User: The target is a helix-turn-helix domain-containing protein from Viridibacillus, possibly just one domain of it, and the binder is a nanobody.

Target sequence: MKSIANRLRILRENAELSLDVLARDINYPDIQIKAWETDQILPQIEAIKLLAIYFDVAVDWILTGEQI

Starting nanobody: DVQLVESGGGLVHPGGSLRLSCAASGRTDSITMTGWFRQAPGKDREFVAAINERHGRTYYADSVQGRFTISRDNDKNSVYLQMNSLKPEDTAVYYCAAIEFIPSDDNPSITIYWGRGTQVTVSS

The predicted pose of the binder on its target:
């Protein structure tokens, strides 16, 4: 499981967050987040930075799967 | 399940307009959000616009804000994308997508469905 999509899905599911709650908190529409998690589109760098702060993980981990 | 069919694509000159339509059929009463994505040759698919089916809030990518308008016809289970002031950079296959929420006490689910796409070409 080595993709940005899979790492984002794991983060949200492990935090037990609904898609609606995450969408509201980062100000992106549900359908866009779902498209990220299913590897249909790549998140923009601004969204990745928000997600890193939101989930308290490194940006590099989201991008590559490697811990700092 | 849910089926999505896009129409309205075509060839236009820069500065022109097109209106895309997305018709939904099947289990449509559980659709909570419908939107448009696009993929230009050699590029990743990107978000364009979306509308919340329940309360009508709209969302736009920065690159299309002010030029594109998404809307819904509740009677026809259809969502439209009015594209004005088109630029060569808007050339892409445009895909309709919708998310379906199926509530459950134990295991609620969210599924994304995709249309087959419609070509938009903006060329001088």
């Amino acid at each position: 499981m080595k993709s940005i999509a899979n790492r984002l899905r794991i983060l949200r599911e492990n935090a037990e967050l609904s898609l609606d709650v995450l969408a509201r908190d980062i100000n992106y529409p549900d359908i866009q987040i779902k498209a990220w998690e299913t590897d249909q589109i790549l998140p923009q760098i601004e969204a990745i930075k928000l997600l890193a702060i939101y989930f308290d993980v490194a940006v590099d981990w989201i991008l590559t799967g490697e811990q700092i | 399940d849910v089926q999505l069919v896009e129409s309205g694509g075509g060839l236009v000159h820069p500065g022109g307009s097109l209106r895309l339509s997305c018709a939904a059929s099947g289990r449509t009463d559980s659709i909570t959000m419908t939107g448009w994505f696009r993929q230009a040759p050699g590029k990743d698919r990107e978000f364009v616009a979306a509308i919340n089916e329940r309360h009508g809030r709209t969302y736009y990518a920065d690159s299309v804000q002010g030029r594109f308008t998404i809307s819904r016809d509740n009677d026809k289970n259809s969502v439209y994308l009015q594209m004005n002031s088109l630029k060569p950079e808007d050339t892409a296959v445009y895909y309709c997508a919708a998310i379906e929420f199926i509530p459950s006490d134990d295991n609620p689910s969210i599924t994304i469905y995709w249309g087959r796409g419609t070509q938009v070409t903006v060329s001088s």

Where is the site?

Advisor: It spans helices and loops, with the target's P29, I31, A35 and I41 offering nonpolar surface beside charged D30 and K34. The nanobody covers it with its CDR loops and framework residues F37, R45, F47 and W114. Numbering is sequential along each chain. All structures are computed, and each mutation's effect is inferred from prediction rather than measured.

User: The first round makes M33A in CDR1 and F101Q in CDR3. M33 rests against the target's P29, D30 and I31, while F101 has no consistent contact. What happens?

Advisor: Predicted binding is greatly improved, and this becomes the parent sequence, the base for further mutations. A33 only grazes target D30 and I31, and Q101 brushes L19, D20 and D30. Alanine may relieve crowding, and glutamine may suit the acidic surroundings, but their contributions cannot be separated.

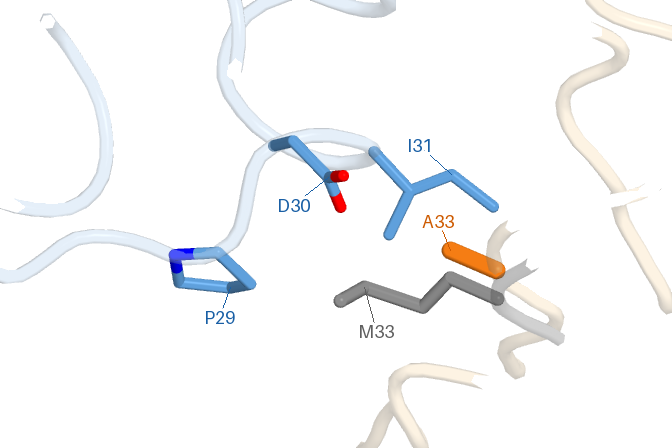
M33A beside target P29, D30 and I31, with the old side chain gray, the new one orange and target residues blue. Each close-up shows one of several predicted models, with close polar atoms joined by dashes; the text follows the consensus of the predictions, so the two can differ.

User: Next are A33I, N52L in CDR2 and I110A in CDR3. A33 grazes target D30 and I31, N52 grazes D30, and I110 lies against L19 and K34, with a backbone hydrogen bond to K34.

Advisor: The variant is far less likely to bind, by the model, and no reliable pose emerges. Isoleucine may crowd position 33, or alanine may give up useful packing at 110.

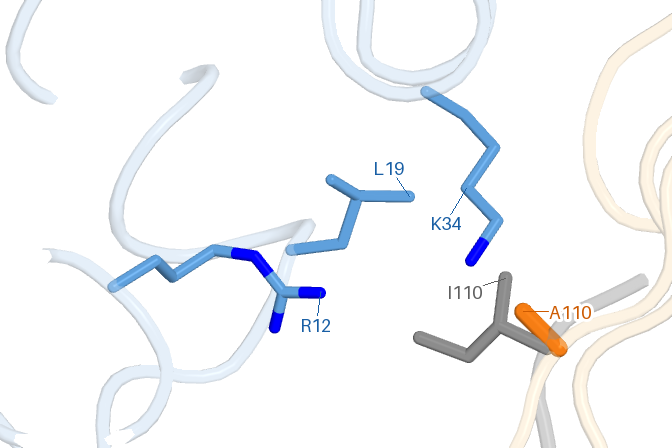
I110A with target R12, L19 and K34.

User: What about I99V, Q101R and I112M, all in CDR3? I99 contacts target D30, I31 and K34, Q101 brushes L19, D20 and D30, and I112 contacts K34 and A35.

Advisor: Together they are predicted to weaken binding sharply, leaving the complex unresolved. Arginine might seem a natural partner for the target's aspartates, but its length could be awkward here. Any of the three could be responsible.

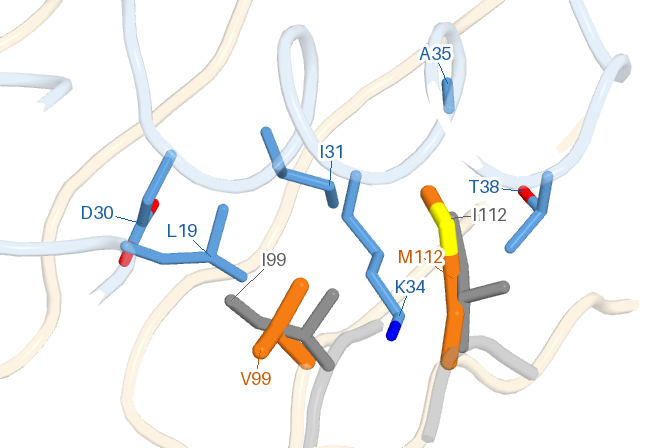
I112M and I99V with target I31, K34 and A35.

User: And I99K with Q101N? Again, I99 sits on target D30, I31 and K34, with Q101 near L19, D20 and D30.

Advisor: This pair badly underperforms in silico. There is no dependable structure to inspect, but lysine would put a positive charge beside the target's nonpolar I31 and positive K34, and asparagine shortens the reach of position 101.

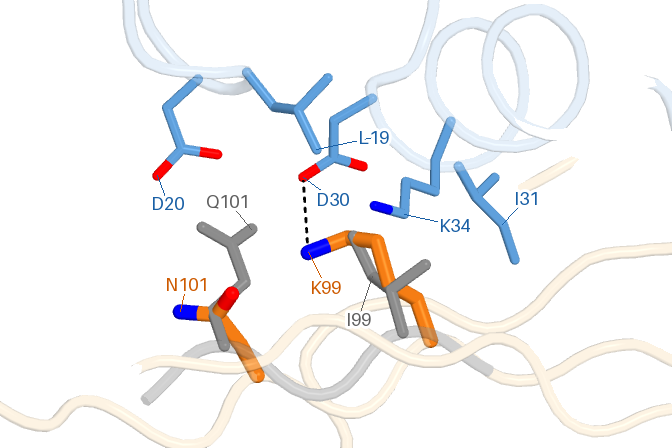
I99K and Q101N with target D20, D30, I31 and K34.

User: Now T32S in CDR1 with I112M. T32 makes no lasting contact, and I112 leans on target K34 and A35.

Advisor: Predicted binding is improved, so both enter the parent sequence. M112 keeps those contacts and reaches target I31, S32 just meets D30, and the binder's R57 regains a hydrogen bond to N27 seen at the start. Flexible, unbranched methionine plausibly fits the helix surface better, though serine may share the credit.

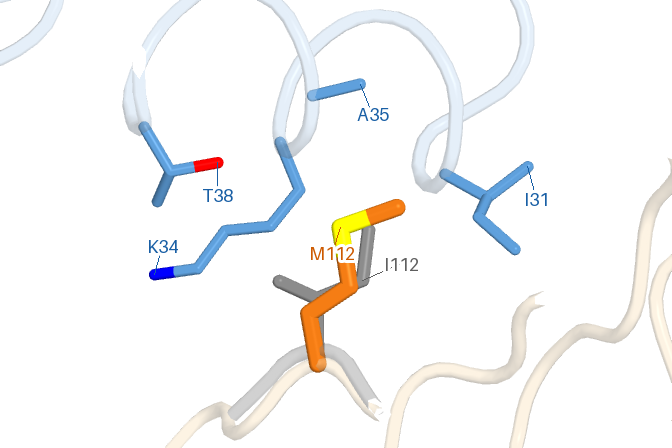
I112M with target I31, K34, A35 and T38.

User: How do I99V and D106G fare? I99 covers target D30, I31 and K34, while D106, also in CDR3, has no stable contact.

Advisor: They are expected to hurt considerably. V99 keeps only target I31, and G106 stays uninvolved. The shorter side chain may leave a gap in this setting, or glycine may loosen the loop.

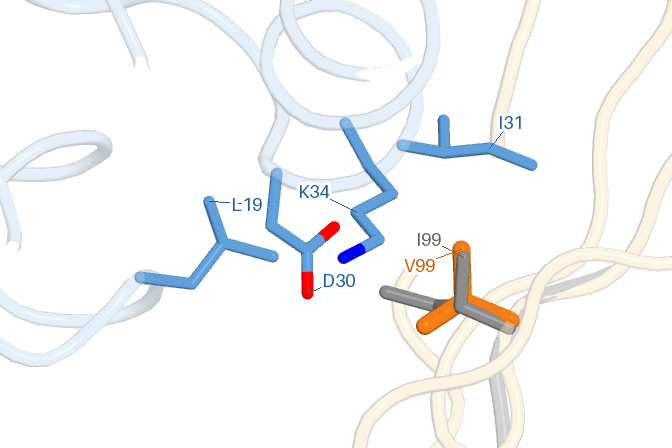
I99V with target D30, I31 and K34.

User: Then come N52L and Y59F in CDR2. N52 lightly touches target D30, and Y59 presses on P29.

Advisor: Predicted binding is much reduced, with no trustworthy placement of the nanobody. Phenylalanine keeps the ring but drops the hydroxyl, and leucine replaces a polar amide. The known contacts do not explain so large a loss.

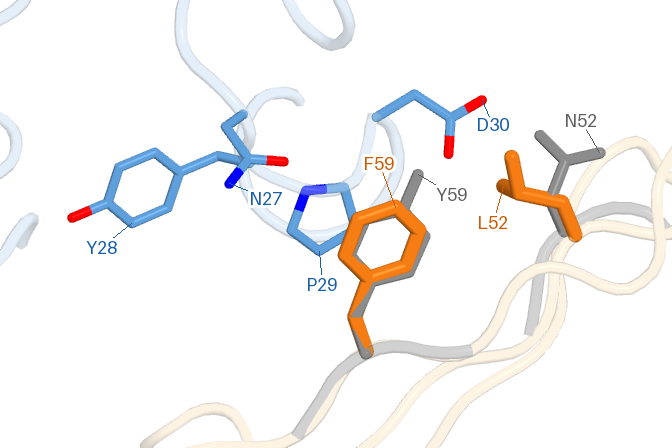
Y59F and N52L with target N27, P29 and D30.

User: Suppose T34M in CDR1 joins N52I and I99V. T34 skims target I31, N52 skims D30, and I99 meets D30, I31 and K34.

Advisor: By the model, this one is much less likely to bind, and its pose is uncertain. Trimming position 99 might cost packing that the other mutations fail to replace.

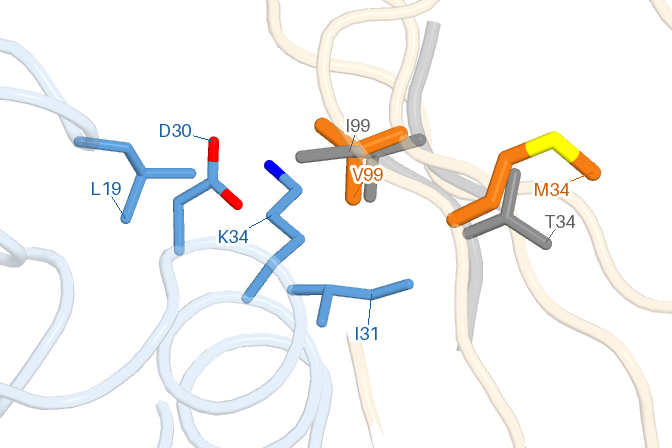
I99V and T34M with target D30, I31 and K34.

User: And T34M and N52I with I110D? T34 and N52 skim target I31 and D30 respectively, while I110 contacts L19 and K34 and hydrogen-bonds to K34 through its backbone.

Advisor: Predicted binding is essentially unchanged, so the parent sequence stays. M34 still skims target I31, I52 settles on P29, and D110 keeps L19 and K34 without the backbone bond. Elsewhere, the binder's S32 hydrogen-bonds to target D30, Q101 does so to D20, and A33 closes on I31. Gains and losses may cancel.

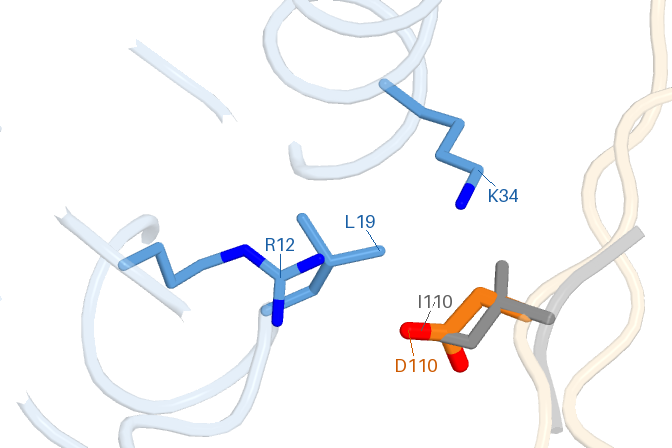
I110D with target R12, L19 and K34.

User: What do S32R and M112V do? S32 just reaches target D30, and M112 spans I31, K34 and A35.

Advisor: They are predicted to weaken binding greatly, and no convincing complex forms. Valine lacks methionine's reach, while arginine may be too large for position 32 despite the attractive charge nearby.

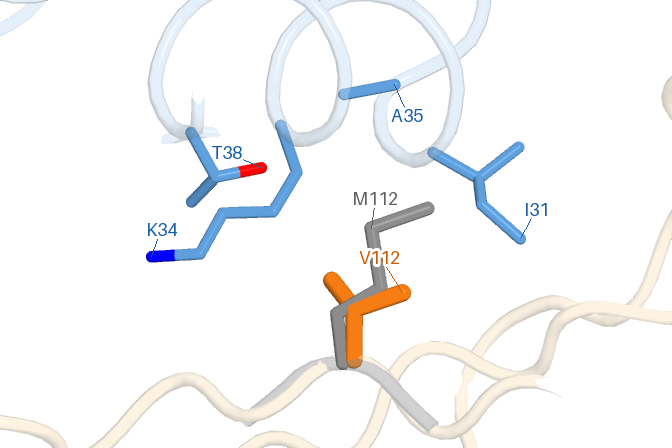
M112V with target I31, K34, A35 and T38.

User: Consider A33Y, T34M and, in CDR2, R57Q. A33 grazes target D30 and I31, T34 grazes I31, and R57 hydrogen-bonds to N27.

Advisor: The trio underperforms heavily in silico, without a settled pose. T34M has already appeared in a neutral combination, so suspicion falls more on tyrosine's bulk or the lost arginine.

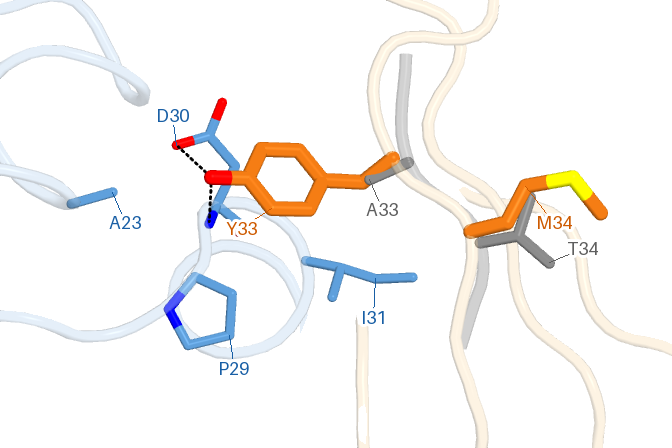
A33Y and T34M with target P29, D30 and I31.

User: How about A33F with Y59M? A33 lies close to target D30 and I31, and Y59 rests on P29.

Advisor: Expect this to hurt a great deal, as the model finds no clear binding arrangement. Every enlargement of A33 so far accompanies a loss, suggesting limited room, though removing the ring that faces the target's proline could also matter.

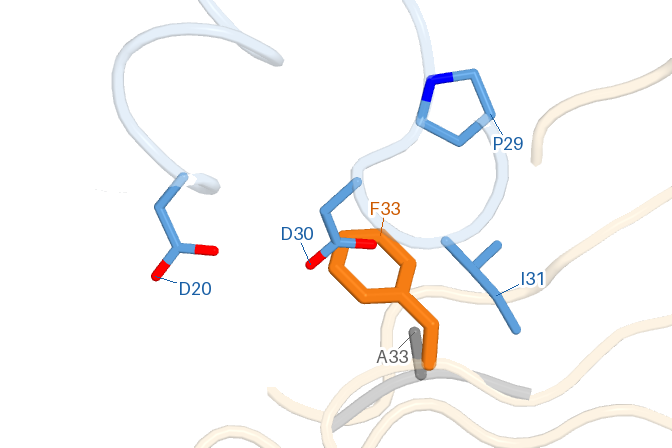
A33F with target D20, P29, D30 and I31.

User: Now N52I, I99V and I110D together. N52 grazes target D30, I99 contacts D30, I31 and K34, and I110 has L19 and K34, including the backbone bond.

Advisor: This combination outperforms the parent sequence in silico and replaces it. D110 forms salt bridges with target R12 and K34 and stays against L19, although negative E37 is close. I52 rests on target P29, and V99 on I31 and K34. The binder's S32 hydrogen-bonds to target D30, A33 meets I31, and Q101 lies on L19 while hydrogen-bonding to D20 and D30.

The neutral variant had M34 and I99 instead, and no salt bridges at 110. Since I99V accompanies large losses elsewhere, valine seems to depend on its neighbours, perhaps letting D110 settle against the positive charges.

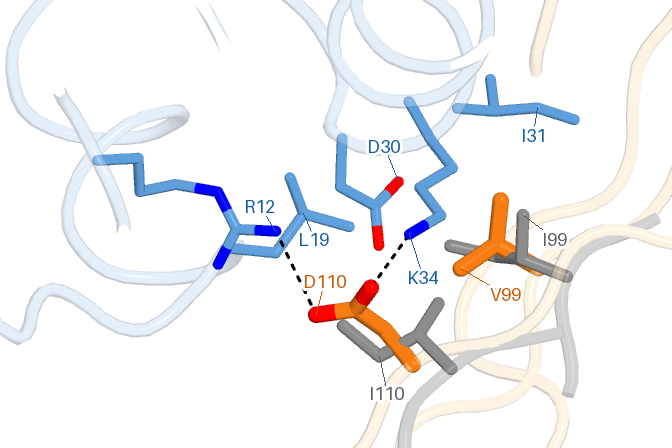
I99V and I110D with target R12, L19, I31 and K34.

User: What follows from D110Q and M112Q? D110 pairs with target R12 and K34, and M112 covers I31, K34 and A35.

Advisor: Predicted binding is steeply reduced, and the pose becomes unreliable. Glutamine cannot form salt bridges at 110, and at 112 it brings a polar amide to a largely nonpolar patch. Either could explain it.

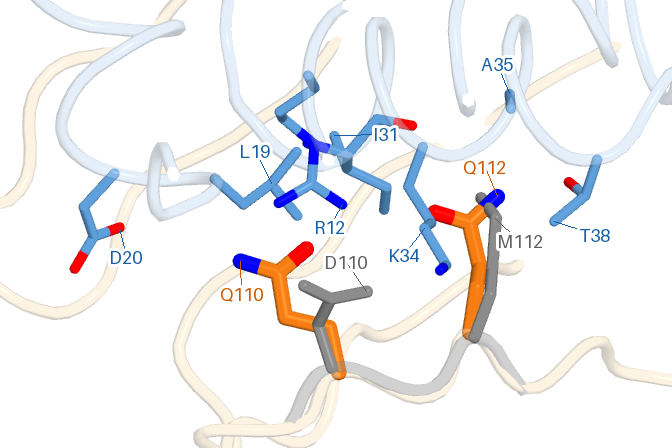
M112Q and D110Q with target R12, I31, K34 and A35.

User: And Q101R with D110I? Q101 touches target L19 and hydrogen-bonds to D20 and D30, while D110 bridges R12 and K34.

Advisor: The model makes this variant far less likely to bind and cannot place it with confidence. Isoleucine removes the charge pairing, and arginine may not reproduce glutamine's hydrogen-bond geometry.

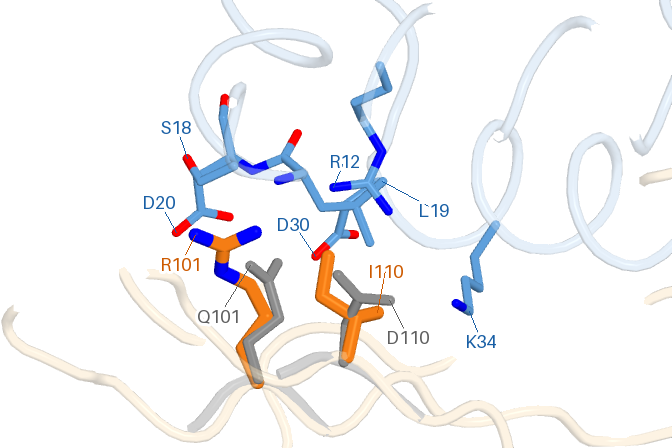
D110I and Q101R with target R12, D20, D30 and K34.

User: What of D110E and M112W? D110 engages target R12, L19 and K34, and M112 lies along I31, K34 and A35.

Advisor: They are predicted to weaken binding markedly. The pose shifts, and E110 keeps its salt bridge to target K34 but loses R12 and L19. W112 leaves target I31, contacting K34, A35 and Q40 and hydrogen-bonding to T38. The binder's A50 gains target I31 and W114 hydrogen-bonds to Q40, but S32 loses its bond to D30, R45 its bond to Q40, and F37 its contact with I31. The larger side chains probably displace the nanobody.

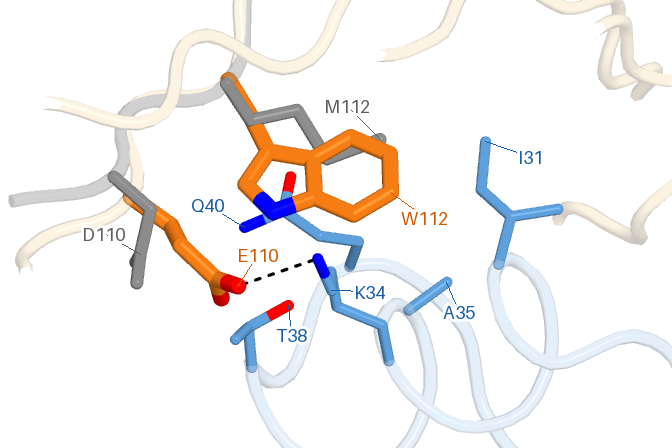
M112W and D110E with target K34, A35, T38 and Q40.

User: Take I102P in CDR3 with D110I. I102 has no persistent contact, and D110 forms salt bridges with target R12 and K34.

Advisor: Predicted binding drops a long way. I110 lies on target L19 and K34 and recovers the backbone bond, but the salt bridges vanish. The binder's I52 also loses target P29, and Q101 loses L19 and its bond to D30. The missing charge is a plausible cause, although P102, which makes no steady contact, could distort the loop.

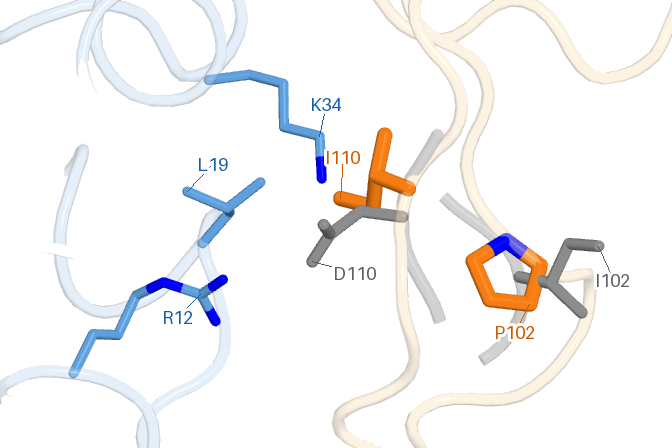
D110I and I102P with target R12, L19 and K34.

User: How about G35Y in CDR1 with Q101Y? G35 is just within reach of target I31, and Q101 engages L19, D20 and D30.

Advisor: In silico, the pair underperforms by a wide margin and yields no credible pose. Glycine's place may have no room for a ring, and tyrosine at 101 gives up the amide that bonds to the aspartates.

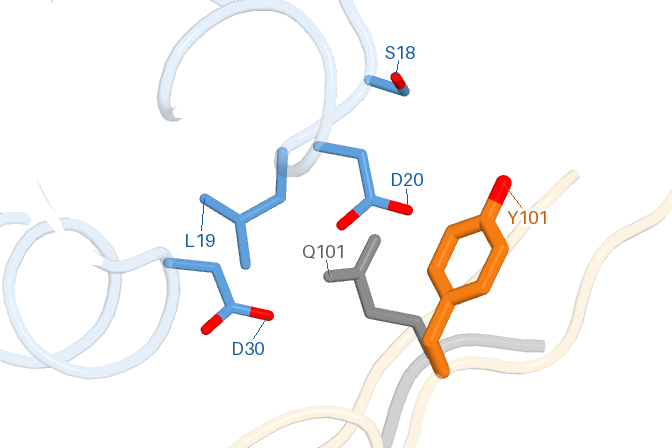
Q101Y with target L19, D20 and D30.

User: And I52L with A97I in CDR3 and Q101Y? I52 sits on target P29, A97 skims I31, and Q101 contacts L19, D20 and D30.

Advisor: These are expected to hurt severely, with no well-defined complex. Leucine at 52 and an aromatic ring at 101 appear only in weaker designs, but never alone, and enlarging A97 could crowd target I31.

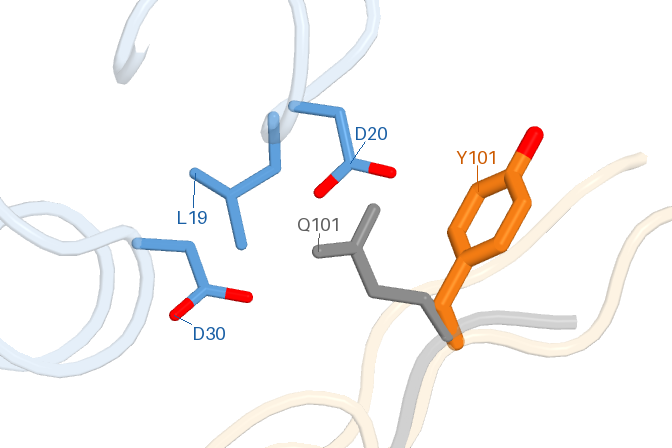
Q101Y with target L19, D20 and D30.

User: Which design comes out best overall?

Advisor: The parent sequence from round 13, which is far more likely to bind than the start, by the model, and has a confidently predicted interface. It carries T32S, M33A, N52I, I99V, F101Q, I110D and I112M.

Its sequence: DVQLVESGGGLVHPGGSLRLSCAASGRTDSISATGWFRQAPGKDREFVAAIIERHGRTYYADSVQGRFTISRDNDKNSVYLQMNSLKPEDTAVYYCAAVEQIPSDDNPSDTMYWGRGTQVTVSS

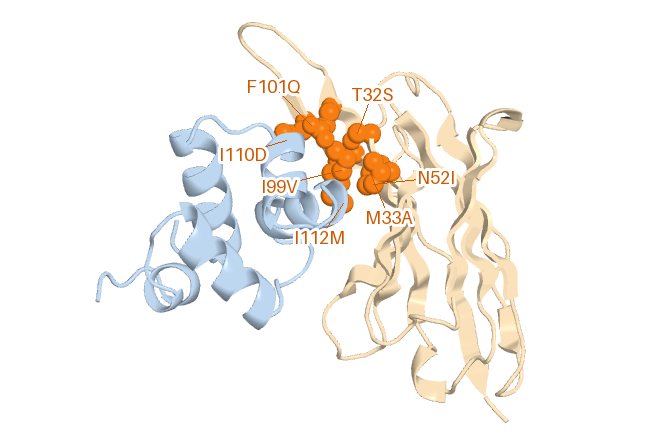
The whole final complex, with the target pale blue, the binder pale orange and side chains that differ from the start as orange spheres.

User: So what does this target want from a binder?

Advisor: The predictions favor close nonpolar packing with polar partners at the edges. Around the target's I31, K34 and A35, that means small A33, flexible M112 and framework F37, with V99 favored only alongside I52 and D110. The binder's F47, A50, I52 and Y59 enclose target P29, while R45 and W114 hold Q40.

For the target's charged residues, the predictions favor a short acidic side chain at binder position 110, facing R12 and K34, and neutral hydrogen-bond donors, Q101 and S32, facing D20 and D30.

They argue against bulk at binder positions 33, 35 and 97, positive charge at 32, 99 and 101, a ring at 101, leucine at 52, and replacing Y59, D110 or M112. Because every round combines mutations, these preferences are best read as applying to residues in combination.